# Mutating a minibinder against an XdhC family protein

The target is an XdhC family protein from Anaerolineae.

Target sequence: MQQIWERIAKLQATGQPAVLATIIATRGSTPRNVGTKMLVLSDGNIVGTLGGGCAEAEVWQAAMQVIKTKVPERLHLELIDDGTGLTTMICGGTMDVFVEPIAASVSRQSREASGDGG

Starting binder: HRRRAKRLLLKLFEAMERLHIAYLSGDKDPGKVEKEVLELVDRVAKMKDPRFSEVVRRFAEFVKTPKPPSEHSRAFYELMALLQDLIRELQ

Predicted starting complex, target first:
């Protein structure tokens, strides 16, 4: 079990905006497998990884938009060498990543509008 | 048997992950994984351990009662948190 699941539960309970990226399909050589998750918080901080590189940065940018739009997105990413030379397992592989909001924003909005029921 | 219960709950966790992936990917027939989840829930129920009664009830309901996409993932993650807590308590 990964600590990311505990973080997801806490974020859902508090209603803090966050986005979860999940690898839902892979083709060829990829640094991570289907089911791998990366959590992106509203301040841009990340828990977990999808294997790094430009693909992860692209997912991070999509996640920051999804935090605002609340509309899930599916990304298709072509993996390339990140320029470090440390990983050669990426040989034109691809992955599909599902990016979804996980926090209940309705409860947070009600609390911020104190006196609204007045 | 704490170790046997933990192993069974871990299998349920893994099957639920596959079910959610099938849902997110647009897999046209998640029925095989749905059946696997229900079979594991039944095996948990047969242990007759009151600590698992919520898991048995809620996981069966989740599989049998389709939710709109916006609600599906939230319900899924809540159930996974519940299951993870149980697995940790069995250590």
């Amino acid at each position: 079990m990964q600590q990311i699941w505990e973080r997801i539960a806490k974020l859902q309970a508090t209603g803090q905006p966050a986005v979860l990226a999940t690898i839902i399909a892979t083709r060829g050589s990829t640094p991570r497998n289907v089911g791998t998750k990366m959590l992106v918080l509203s301040d841009g901080n990340i828990v977990g990884t999808l294997g790094g590189g430009c693909a992860e940065a692209e997912v991070w940018q999509a996640a920051m938009q999804v935090i605002k739009t609340k509309v899930p997105e599916r990304l298709h990413l072509e993996l390339i060498d990140d320029g470090t030379g440390l990983t050669t397992m990426i040989c034109g592989g691809t992955m599909d990543v599902f990016v979804e909001p996980i926090a209940a924003s309705v409860s947070r909005q009600s609390r911020e509008a104190s006196g609204d029921g007045g | 048997h704490r170790r046997r219960a933990k192993r069974l709950l871990l299998k349920l966790f893994e099957a639920m992950e596959r079910l959610h992936i099938a849902y997110l990917s647009g897999d046209k027939d998640p029925g095989k994984v749905e059946k696997e989840v229900l079979e594991l829930v039944d095996r948990v129920a047969k242990m007759k351990d009151p600590r698992f009664s919520e898991v048995v009830r809620r996981f069966a309901e989740f599989v049998k009662t389709p939710k709109p996409p916006s609600e599906h993932s939230r319900a899924f993650y809540e159930l996974m948190a519940l299951l993870q807590d149980l697995i940790r308590e069995l250590q």

Every structure and binding change here is a computer prediction, with nothing measured in the lab.

## Round 1

Q: Do Glu78→Gln and Arg88→Leu give the binder better predicted affinity than the baseline, for now the starting design?

A: No, about equal affinity. The binder's Arg88 forms a salt bridge with the target's Glu6, whereas leucine only grazes Gln2 and Glu6. Position 78 just brushes the target's Gln12 either way. The salt bridge seems dispensable, and the baseline stays.

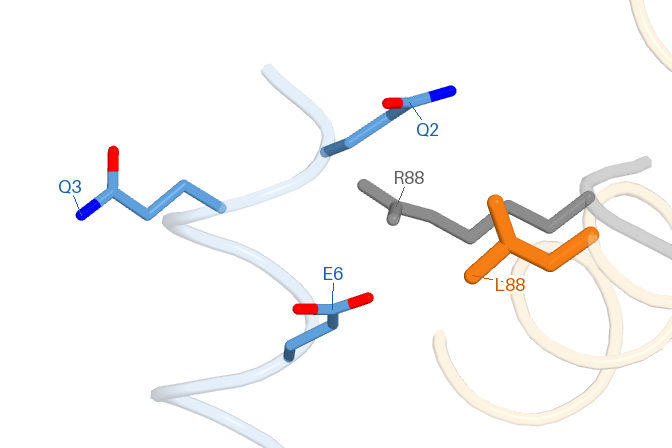
Arg88→Leu near the target's Gln2, Gln3 and Glu6, with the old side chain gray, the new one orange and target residues blue. These views use one predicted model apiece and draw its polar contacts as dashes; the text goes by what most predictions agree on, which may be fewer bonds.

## Round 2

Q: Do Phe13→Lys, Ile21→Gly and Phe76→Tyr weaken the modelled interaction?

A: Yes, severely, and they are dropped. In the baseline, Phe13 rests against the target's Met1 and Trp5, Phe76 against Trp5, and Ile21 against Ile24 and Val34. The variant cannot be placed reliably, so its contacts are unknown. Adding a charge and a hydroxyl to hydrophobic contacts while deleting another side chain could all contribute.

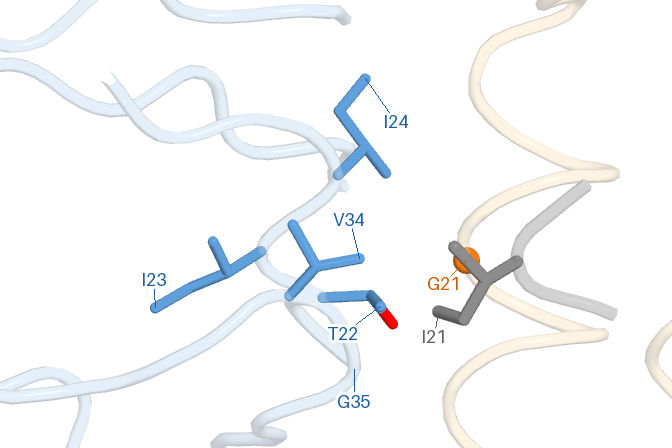
Ile21→Gly beside the target's Thr22, Ile24 and Val34.

## Round 3

Q: True or false: the Ile21→Thr, Ser25→Met variant is predicted to bind less tightly than the baseline.

A: True, so it is set aside. The smaller, more polar Thr21 keeps the target's Ile24 but loses Val34. Met25 touches Ile24 as serine did, but the backbone hydrogen bond with the target's Arg74 disappears. Either loss could matter.

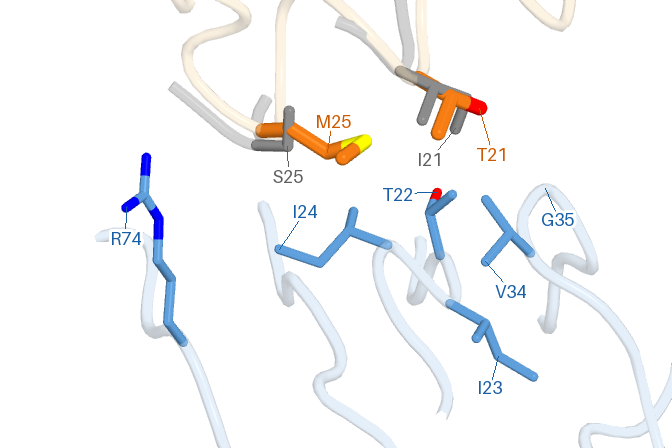
Ile21→Thr and Ser25→Met with the target's Ile24, Val34 and Arg74.

## Round 4

Q: Do Leu24→Val and Arg88→Lys improve predicted affinity?

A: Yes, and this becomes the baseline. The binder's Val24 keeps leucine's contact with the target's Phe98 but gives up Ile24, and Lys88 only skims Glu6, with no salt bridge. Elsewhere, the binder's His20 gains a hydrogen bond to the target's Glu100, while its Tyr77 leaves Ile8. The shorter valine may let the first helix settle better, though neither mutation is tested alone.

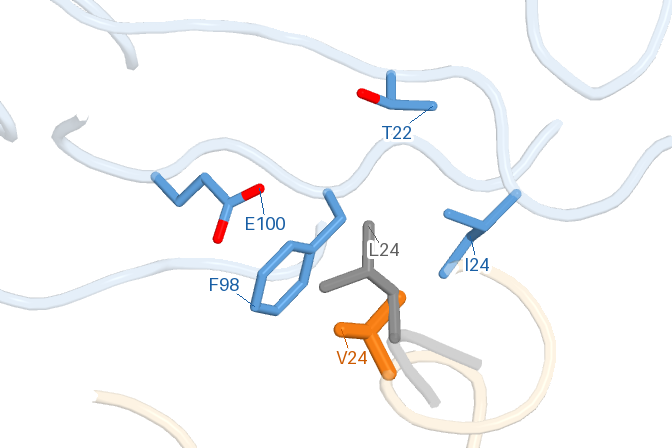
Leu24→Val near the target's Ile24, Phe98 and Glu100.

## Round 5

Q: Does Ser73→Asn weaken the computed interaction?

A: No, it is essentially unaffected, and serine stays. Both small polar side chains hydrogen-bond to the target's Glu100, so the swap appears to preserve the same chemistry.

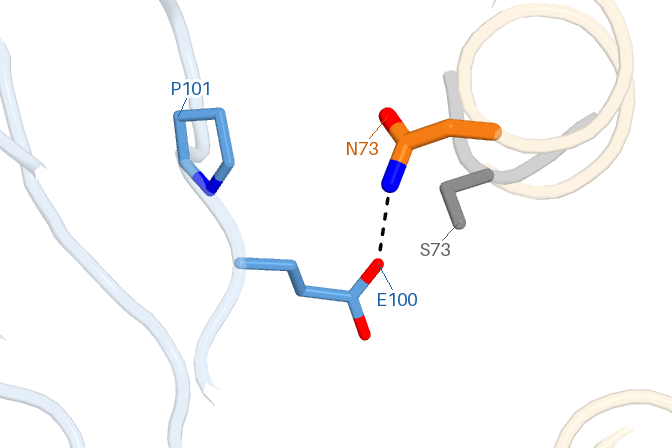
Ser73→Asn beside the target's Glu100 and Pro101.

## Round 6

Q: True or false: the Phe13→Leu variant is expected to bind less tightly than the baseline.

A: False; it is predicted to bind more tightly and is carried forward. Phenylalanine touches the target's Met1 and Trp5, leucine only Trp5. The binder's Leu10 now reaches the target's Gln2 and its Glu17 reaches Lys37, although Ser73 loses its bond to Glu100 and Gln84 its contact with Met1. A smaller hydrophobic side chain probably lets its helix neighbours fit more closely.

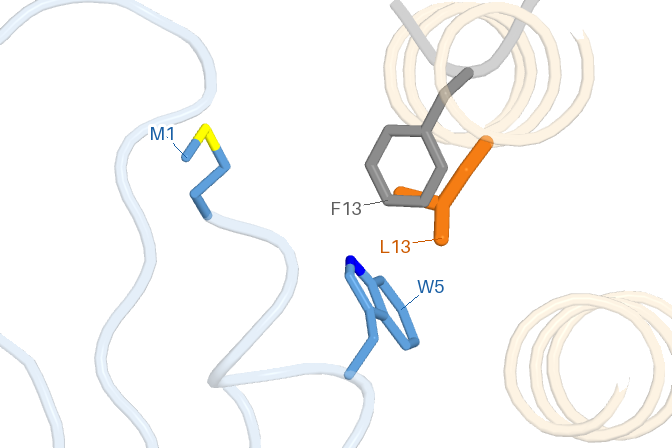
Phe13→Leu with the target's Met1 and Trp5.

## Round 7

Q: Do Glu78→Asn and Gln84→Leu give better predicted affinity than the baseline?

A: No, poorer affinity, and neither is kept. Gln84 lies against the target's Trp5, Glu6 and Ala9, but leucine retains only Trp5. Asn78 trades a faint contact with the target's Gln12 for one with Val106, and the binder's Leu13 comes off Trp5. Thinner packing around that tryptophan is a plausible cause.

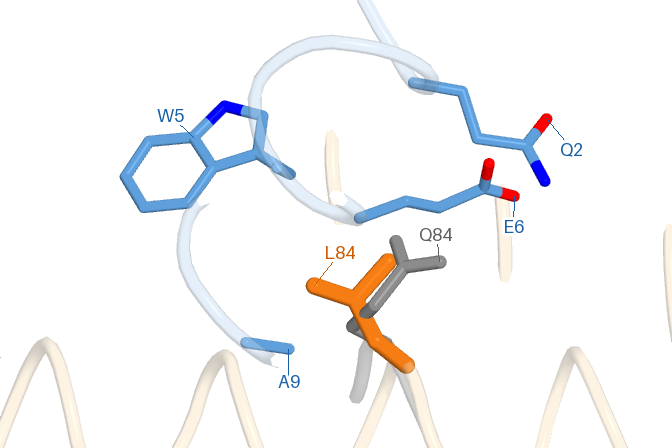
Gln84→Leu near the target's Trp5, Glu6 and Ala9.

## Round 8

Q: Does Gln84→Arg weaken the modelled interaction?

A: Yes, by a wide margin, so glutamine stays. Arginine keeps the target's Trp5 and hydrogen-bonds to Gln12, but loses Glu6 and Ala9. The binder's Ser73 regains its bond to Glu100, yet its Leu10, Leu13 and Glu17 lose the target's Gln2, Trp5 and Lys37, respectively. The long, charged side chain seems to fit poorly enough to disturb the binder's other contacting helix.

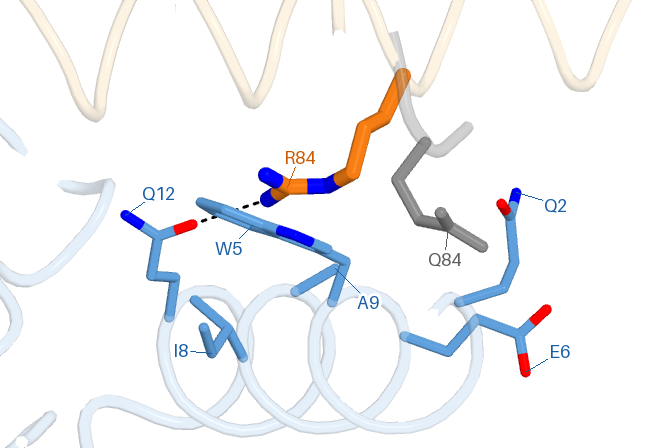
Gln84→Arg with the target's Trp5, Glu6, Ala9 and Gln12.

## Round 9

Q: True or false: the Phe76→His, Glu78→Arg variant is predicted to bind less tightly than the baseline.

A: True, far less tightly, and it is discarded. Phe76 sits against the target's Trp5, which the more polar histidine hardly reaches. Position 78 remains marginal to Gln12. The binder shifts, separating its Leu10 from the target's Gln2 and its Gln84 from Glu6. Lost aromatic packing is the likelier cause, though the charge reversal may contribute.

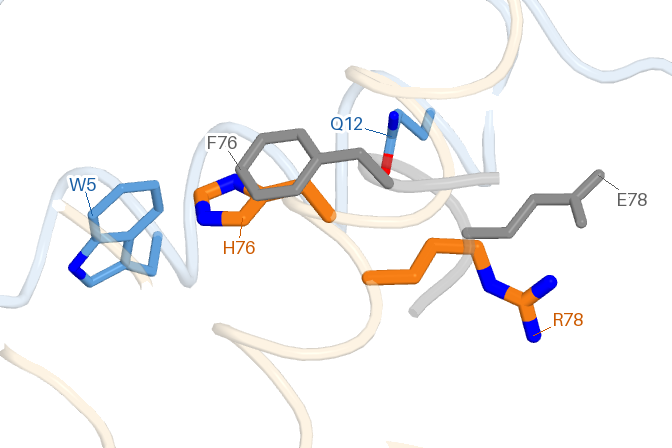
Glu78→Arg and Phe76→His near the target's Trp5 and Gln12.

## Round 10

Q: Do Leu10→Val and Gln84→Ser raise predicted affinity?

A: No, affinity is about equal, and the baseline stands. Val10 nearly loses leucine's contact with the target's Gln2. Ser84 keeps Trp5 and hydrogen-bonds to the Glu6 backbone, while the binder's Ala81 takes over the contact with Ala9. A small residue seems acceptable at 84, although a gain and a loss could be cancelling.

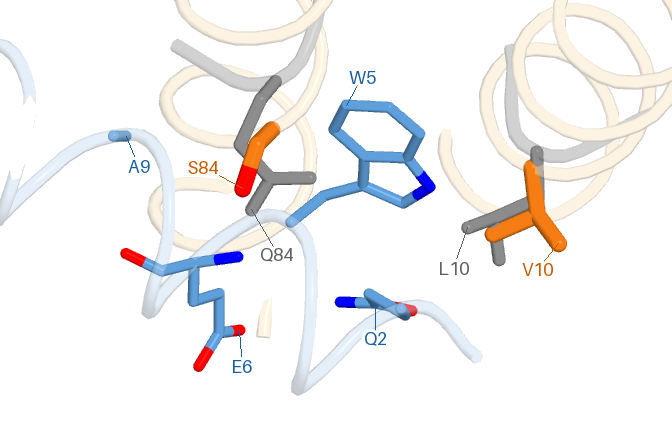
Gln84→Ser and Leu10→Val with the target's Gln2, Trp5, Glu6 and Ala9.

## Round 11

Q: Do Lys28→Met, Arg74→Phe and Phe76→Arg weaken the computed interaction?

A: Yes, greatly, and none is kept. Met28 loses lysine's slight contacts with the target's Ile24 and Val34. Phe74 meets the target's Pro101, where arginine only brushed Ala103. Arg76 stays against Trp5 and adds a salt bridge to Glu100. The binder's Glu17 also pairs with the target's Lys37, its Val24 meets Ile24 and its Tyr77 meets Ile8. These mostly added contacts don't explain the drop, though confining a charge beside Trp5 may be costly.

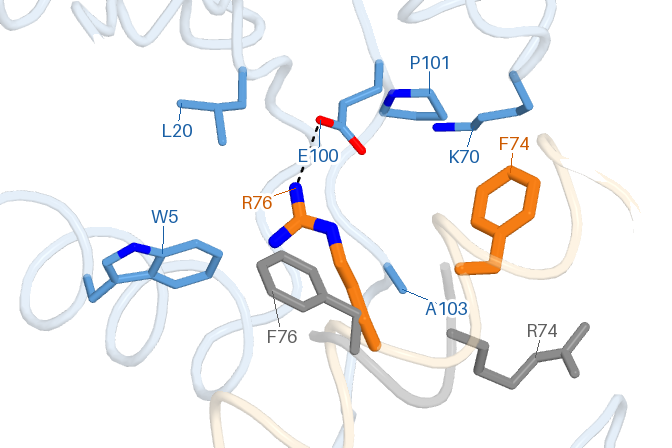
Phe76→Arg and Arg74→Phe near the target's Trp5, Glu100 and Pro101.

## Round 12

Q: True or false: the Lys28→Trp, Gln84→Arg variant is expected to bind less tightly than the baseline.

A: True, much less tightly, so it goes no further. Trp28, in a binder loop, only grazes the target's Ile24. Arg84 again keeps Trp5 while losing Glu6 and Ala9. As in round 8, the binder's Ser73 regains Glu100 and its Leu10 loses Gln2. Arg84 alone produced a large drop there, so it probably explains this one.

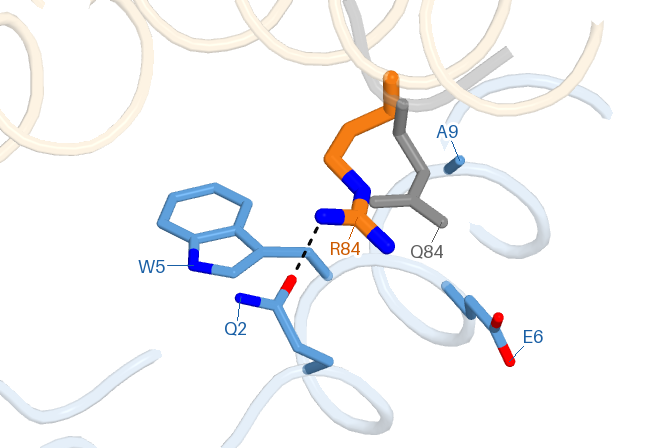
Gln84→Arg beside the target's Gln2, Trp5, Glu6 and Ala9.

## Round 13

Q: Does Glu17→Gln give better predicted affinity than the baseline?

A: No, poorer affinity, and glutamate stays. Both side chains hydrogen-bond to the target's Trp5 and lie against Trp5 and Lys37. The binder's Ser73 regains Glu100, while its Lys88 comes near the target's like-charged Lys10. With the local contacts unchanged, the likely cost is removing a negative charge beside the positive Lys37.

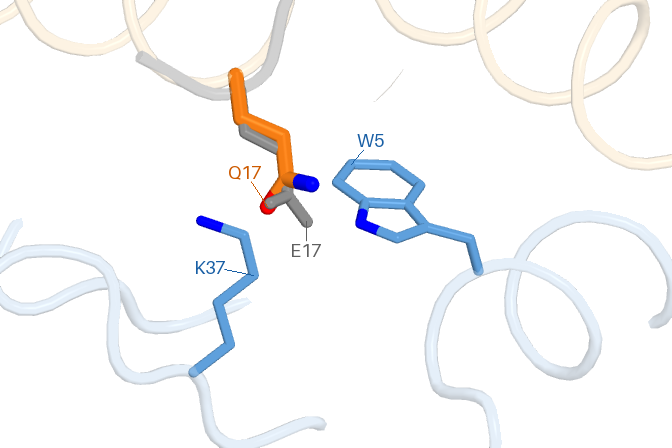
Glu17→Gln with the target's Trp5 and Lys37.

## Round 14

Q: Do Ser25→Ala, Tyr77→Ile and Gln84→Ala weaken the modelled interaction?

A: No, it tightens, and all three join the baseline. Ala25 preserves serine's contact with the target's Ile24 and the backbone hydrogen bond with Arg74. Ile77 keeps Glu100 and Ile102, giving up tyrosine's contacts with Trp5, Leu20 and Ala103 and its hydrogen bonds with Gln12 and Glu100. Ala84 keeps Trp5 and Glu6 but not Ala9.

Meanwhile, the binder's Val24 gains the target's Ile24 and a backbone hydrogen bond with Arg74, and its Ser73 bonds to Glu100 again. Less bulk may let the helices sit closer, but no single mutation can take the credit.

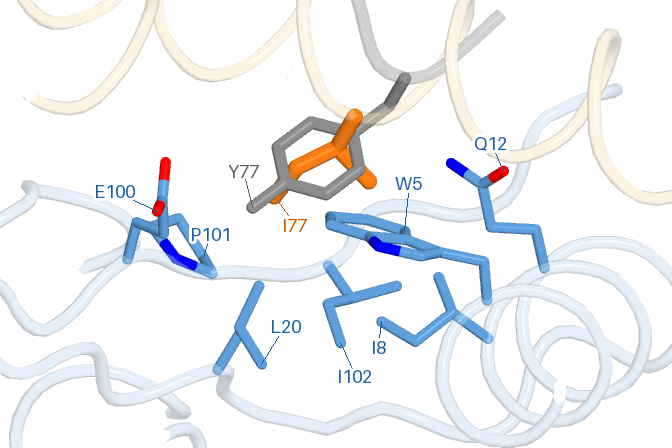
Tyr77→Ile among the target's Trp5, Gln12, Leu20, Glu100 and Ile102.

## Round 15

Q: True or false: the Ile21→Val, Ala25→Glu, Ala84→Tyr variant is predicted to bind less tightly than the baseline.

A: True, far less tightly, and it is abandoned. No dependable binding arrangement emerges. In the baseline, Ile21 covers the target's Thr22, Ile24 and Val34, Ala25 sits by Ile24 and Arg74, and Ala84 meets Trp5 and Glu6. Glutamate and tyrosine may crowd the two alanine sites, while valine may underfill its patch.

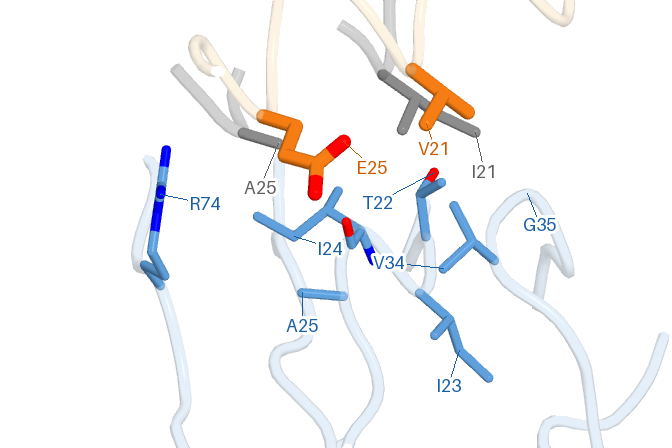
Ile21→Val and Ala25→Glu near the target's Thr22, Ile24, Val34 and Arg74.

## Round 16

Q: Does Met80→Gln improve predicted affinity?

A: No, affinity is poorer, so methionine stays. Both residues lie against the target's Trp5, and the binder's Leu13 even gains Gln2. The two side chains are similar in length, which suggests that the tryptophan ring prefers a nonpolar neighbour here to an amide.

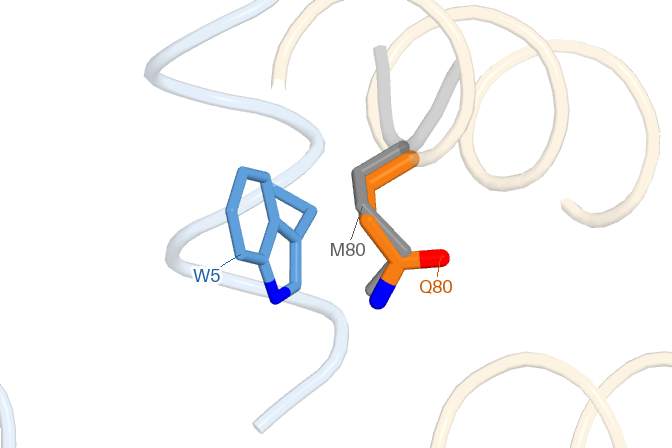
Met80→Gln beside the target's Trp5.

## Round 17

Q: Do Leu13→Asp, Ser73→Thr and Phe76→Leu weaken the computed interaction?

A: Yes, and the baseline holds. Leu13 touches the target's Met1 and Trp5 in the baseline, whereas aspartate only skims Gln2. Thr73 keeps the hydrogen bond to Glu100 and adds packing there, and Leu76 still meets Trp5. The binder shifts: its His20, Ile21 and Ile77 gain the target's Thr22, Gly35 and Ile8, while its Leu10, Glu17 and Ile21 lose packing against Gln2, Lys37 and Thr22. A charge at hydrophobic position 13 is the leading suspect.

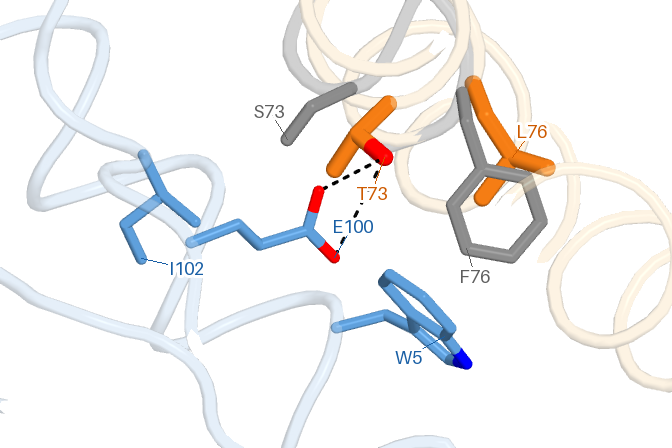
Ser73→Thr and Phe76→Leu near the target's Trp5, Glu100 and Ile102, with the old binder laid onto the new pose.

## Round 18

Q: True or false: the Leu10→Val, Ile21→Leu variant is expected to bind less tightly than the baseline.

A: True, and neither mutation is kept. Val10 again pulls back from the target's Gln2. Leu21 retains Ile24 and Val34 but exchanges Thr22 for Gly35. Since Val10 was tolerated alongside Ser84 in round 10, the altered shape at 21 may matter more.

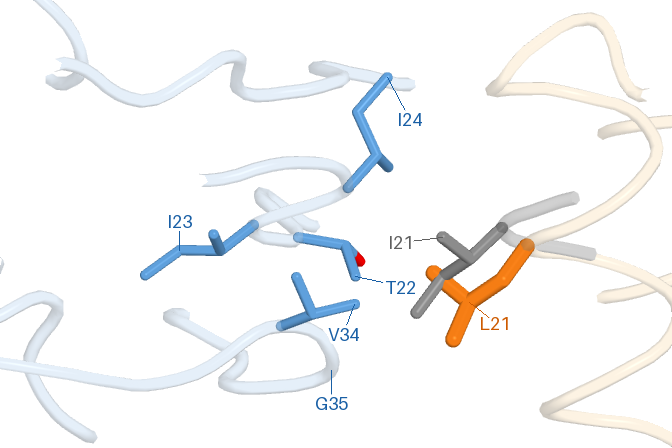
Ile21→Leu with the target's Thr22, Ile24, Val34 and Gly35.

## Round 19

Q: Do Pro69→Val and Ser70→Arg give better predicted affinity than the baseline?

A: Yes, better affinity, and both are carried forward. Pro69 has no consistent target contact, but valine reaches the target's Phe98. Ser70 touches Pro72, and the longer arginine spans Val71 as well. The binder's Glu17 also gains a salt bridge with the target's Lys37. Together, the mutations appear to extend packing at the start of the binder's fourth helix.

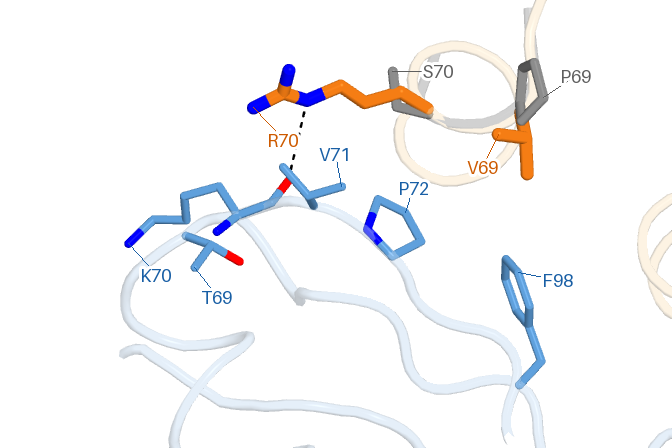
Ser70→Arg and Pro69→Val near the target's Val71, Pro72 and Phe98.

## The best design

The round 19 variant is the best overall, with a confidently modelled interface and far better predicted binding than the start. It carries Phe13→Leu, Leu24→Val, Ser25→Ala, Pro69→Val, Ser70→Arg, Tyr77→Ile, Gln84→Ala and Arg88→Lys.

Final binder: HRRRAKRLLLKLLEAMERLHIAYVAGDKDPGKVEKEVLELVDRVAKMKDPRFSEVVRRFAEFVKTPKPVREHSRAFIELMALLADLIKELQ

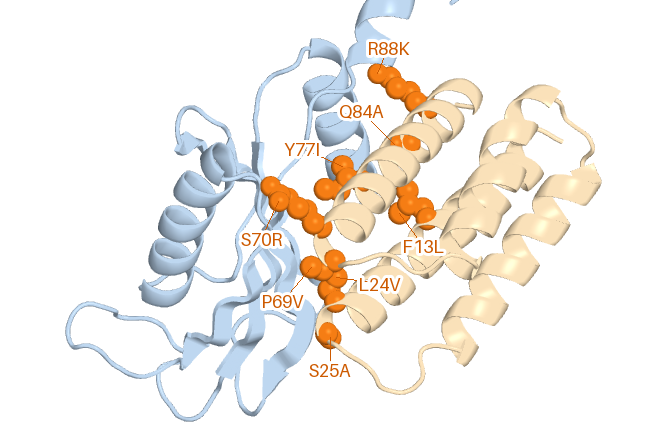
The whole final complex, with the target pale blue, the binder pale orange and side chains that differ from the start as orange spheres.

## What this target wants

The predictions favor surrounding the target's Trp5 with nonpolar side chains from the binder's first and fourth helices: Leu13, Phe76, Met80 and Ala84. Binder position 17 does best with glutamate, which hydrogen-bonds to Trp5 and pairs with the target's Lys37.

Across the target's strands, they favor compact hydrophobic residues: the binder's Ile21, Val24 and Ala25 over the target's Thr22, Ile24, Val34 and Phe98, and its Ile77 against Glu100 and Ile102. The binder's His20 and a small polar residue at 73 supply hydrogen bonds to Glu100, while its Val69 and Arg70 extend the interface to Phe98, Val71 and Pro72. A salt bridge from binder position 88 appears optional.

The clearest things to avoid in the binder are arginine at 84, glutamine at 80 and loss of the charge at 17, each tested alone. Combined mutations also argue against replacing Ile21, enlarging position 25, or putting polar or charged residues at 13 and 76. Overall, the predictions favor side chains that fit snugly, even when a larger one would touch more of the target.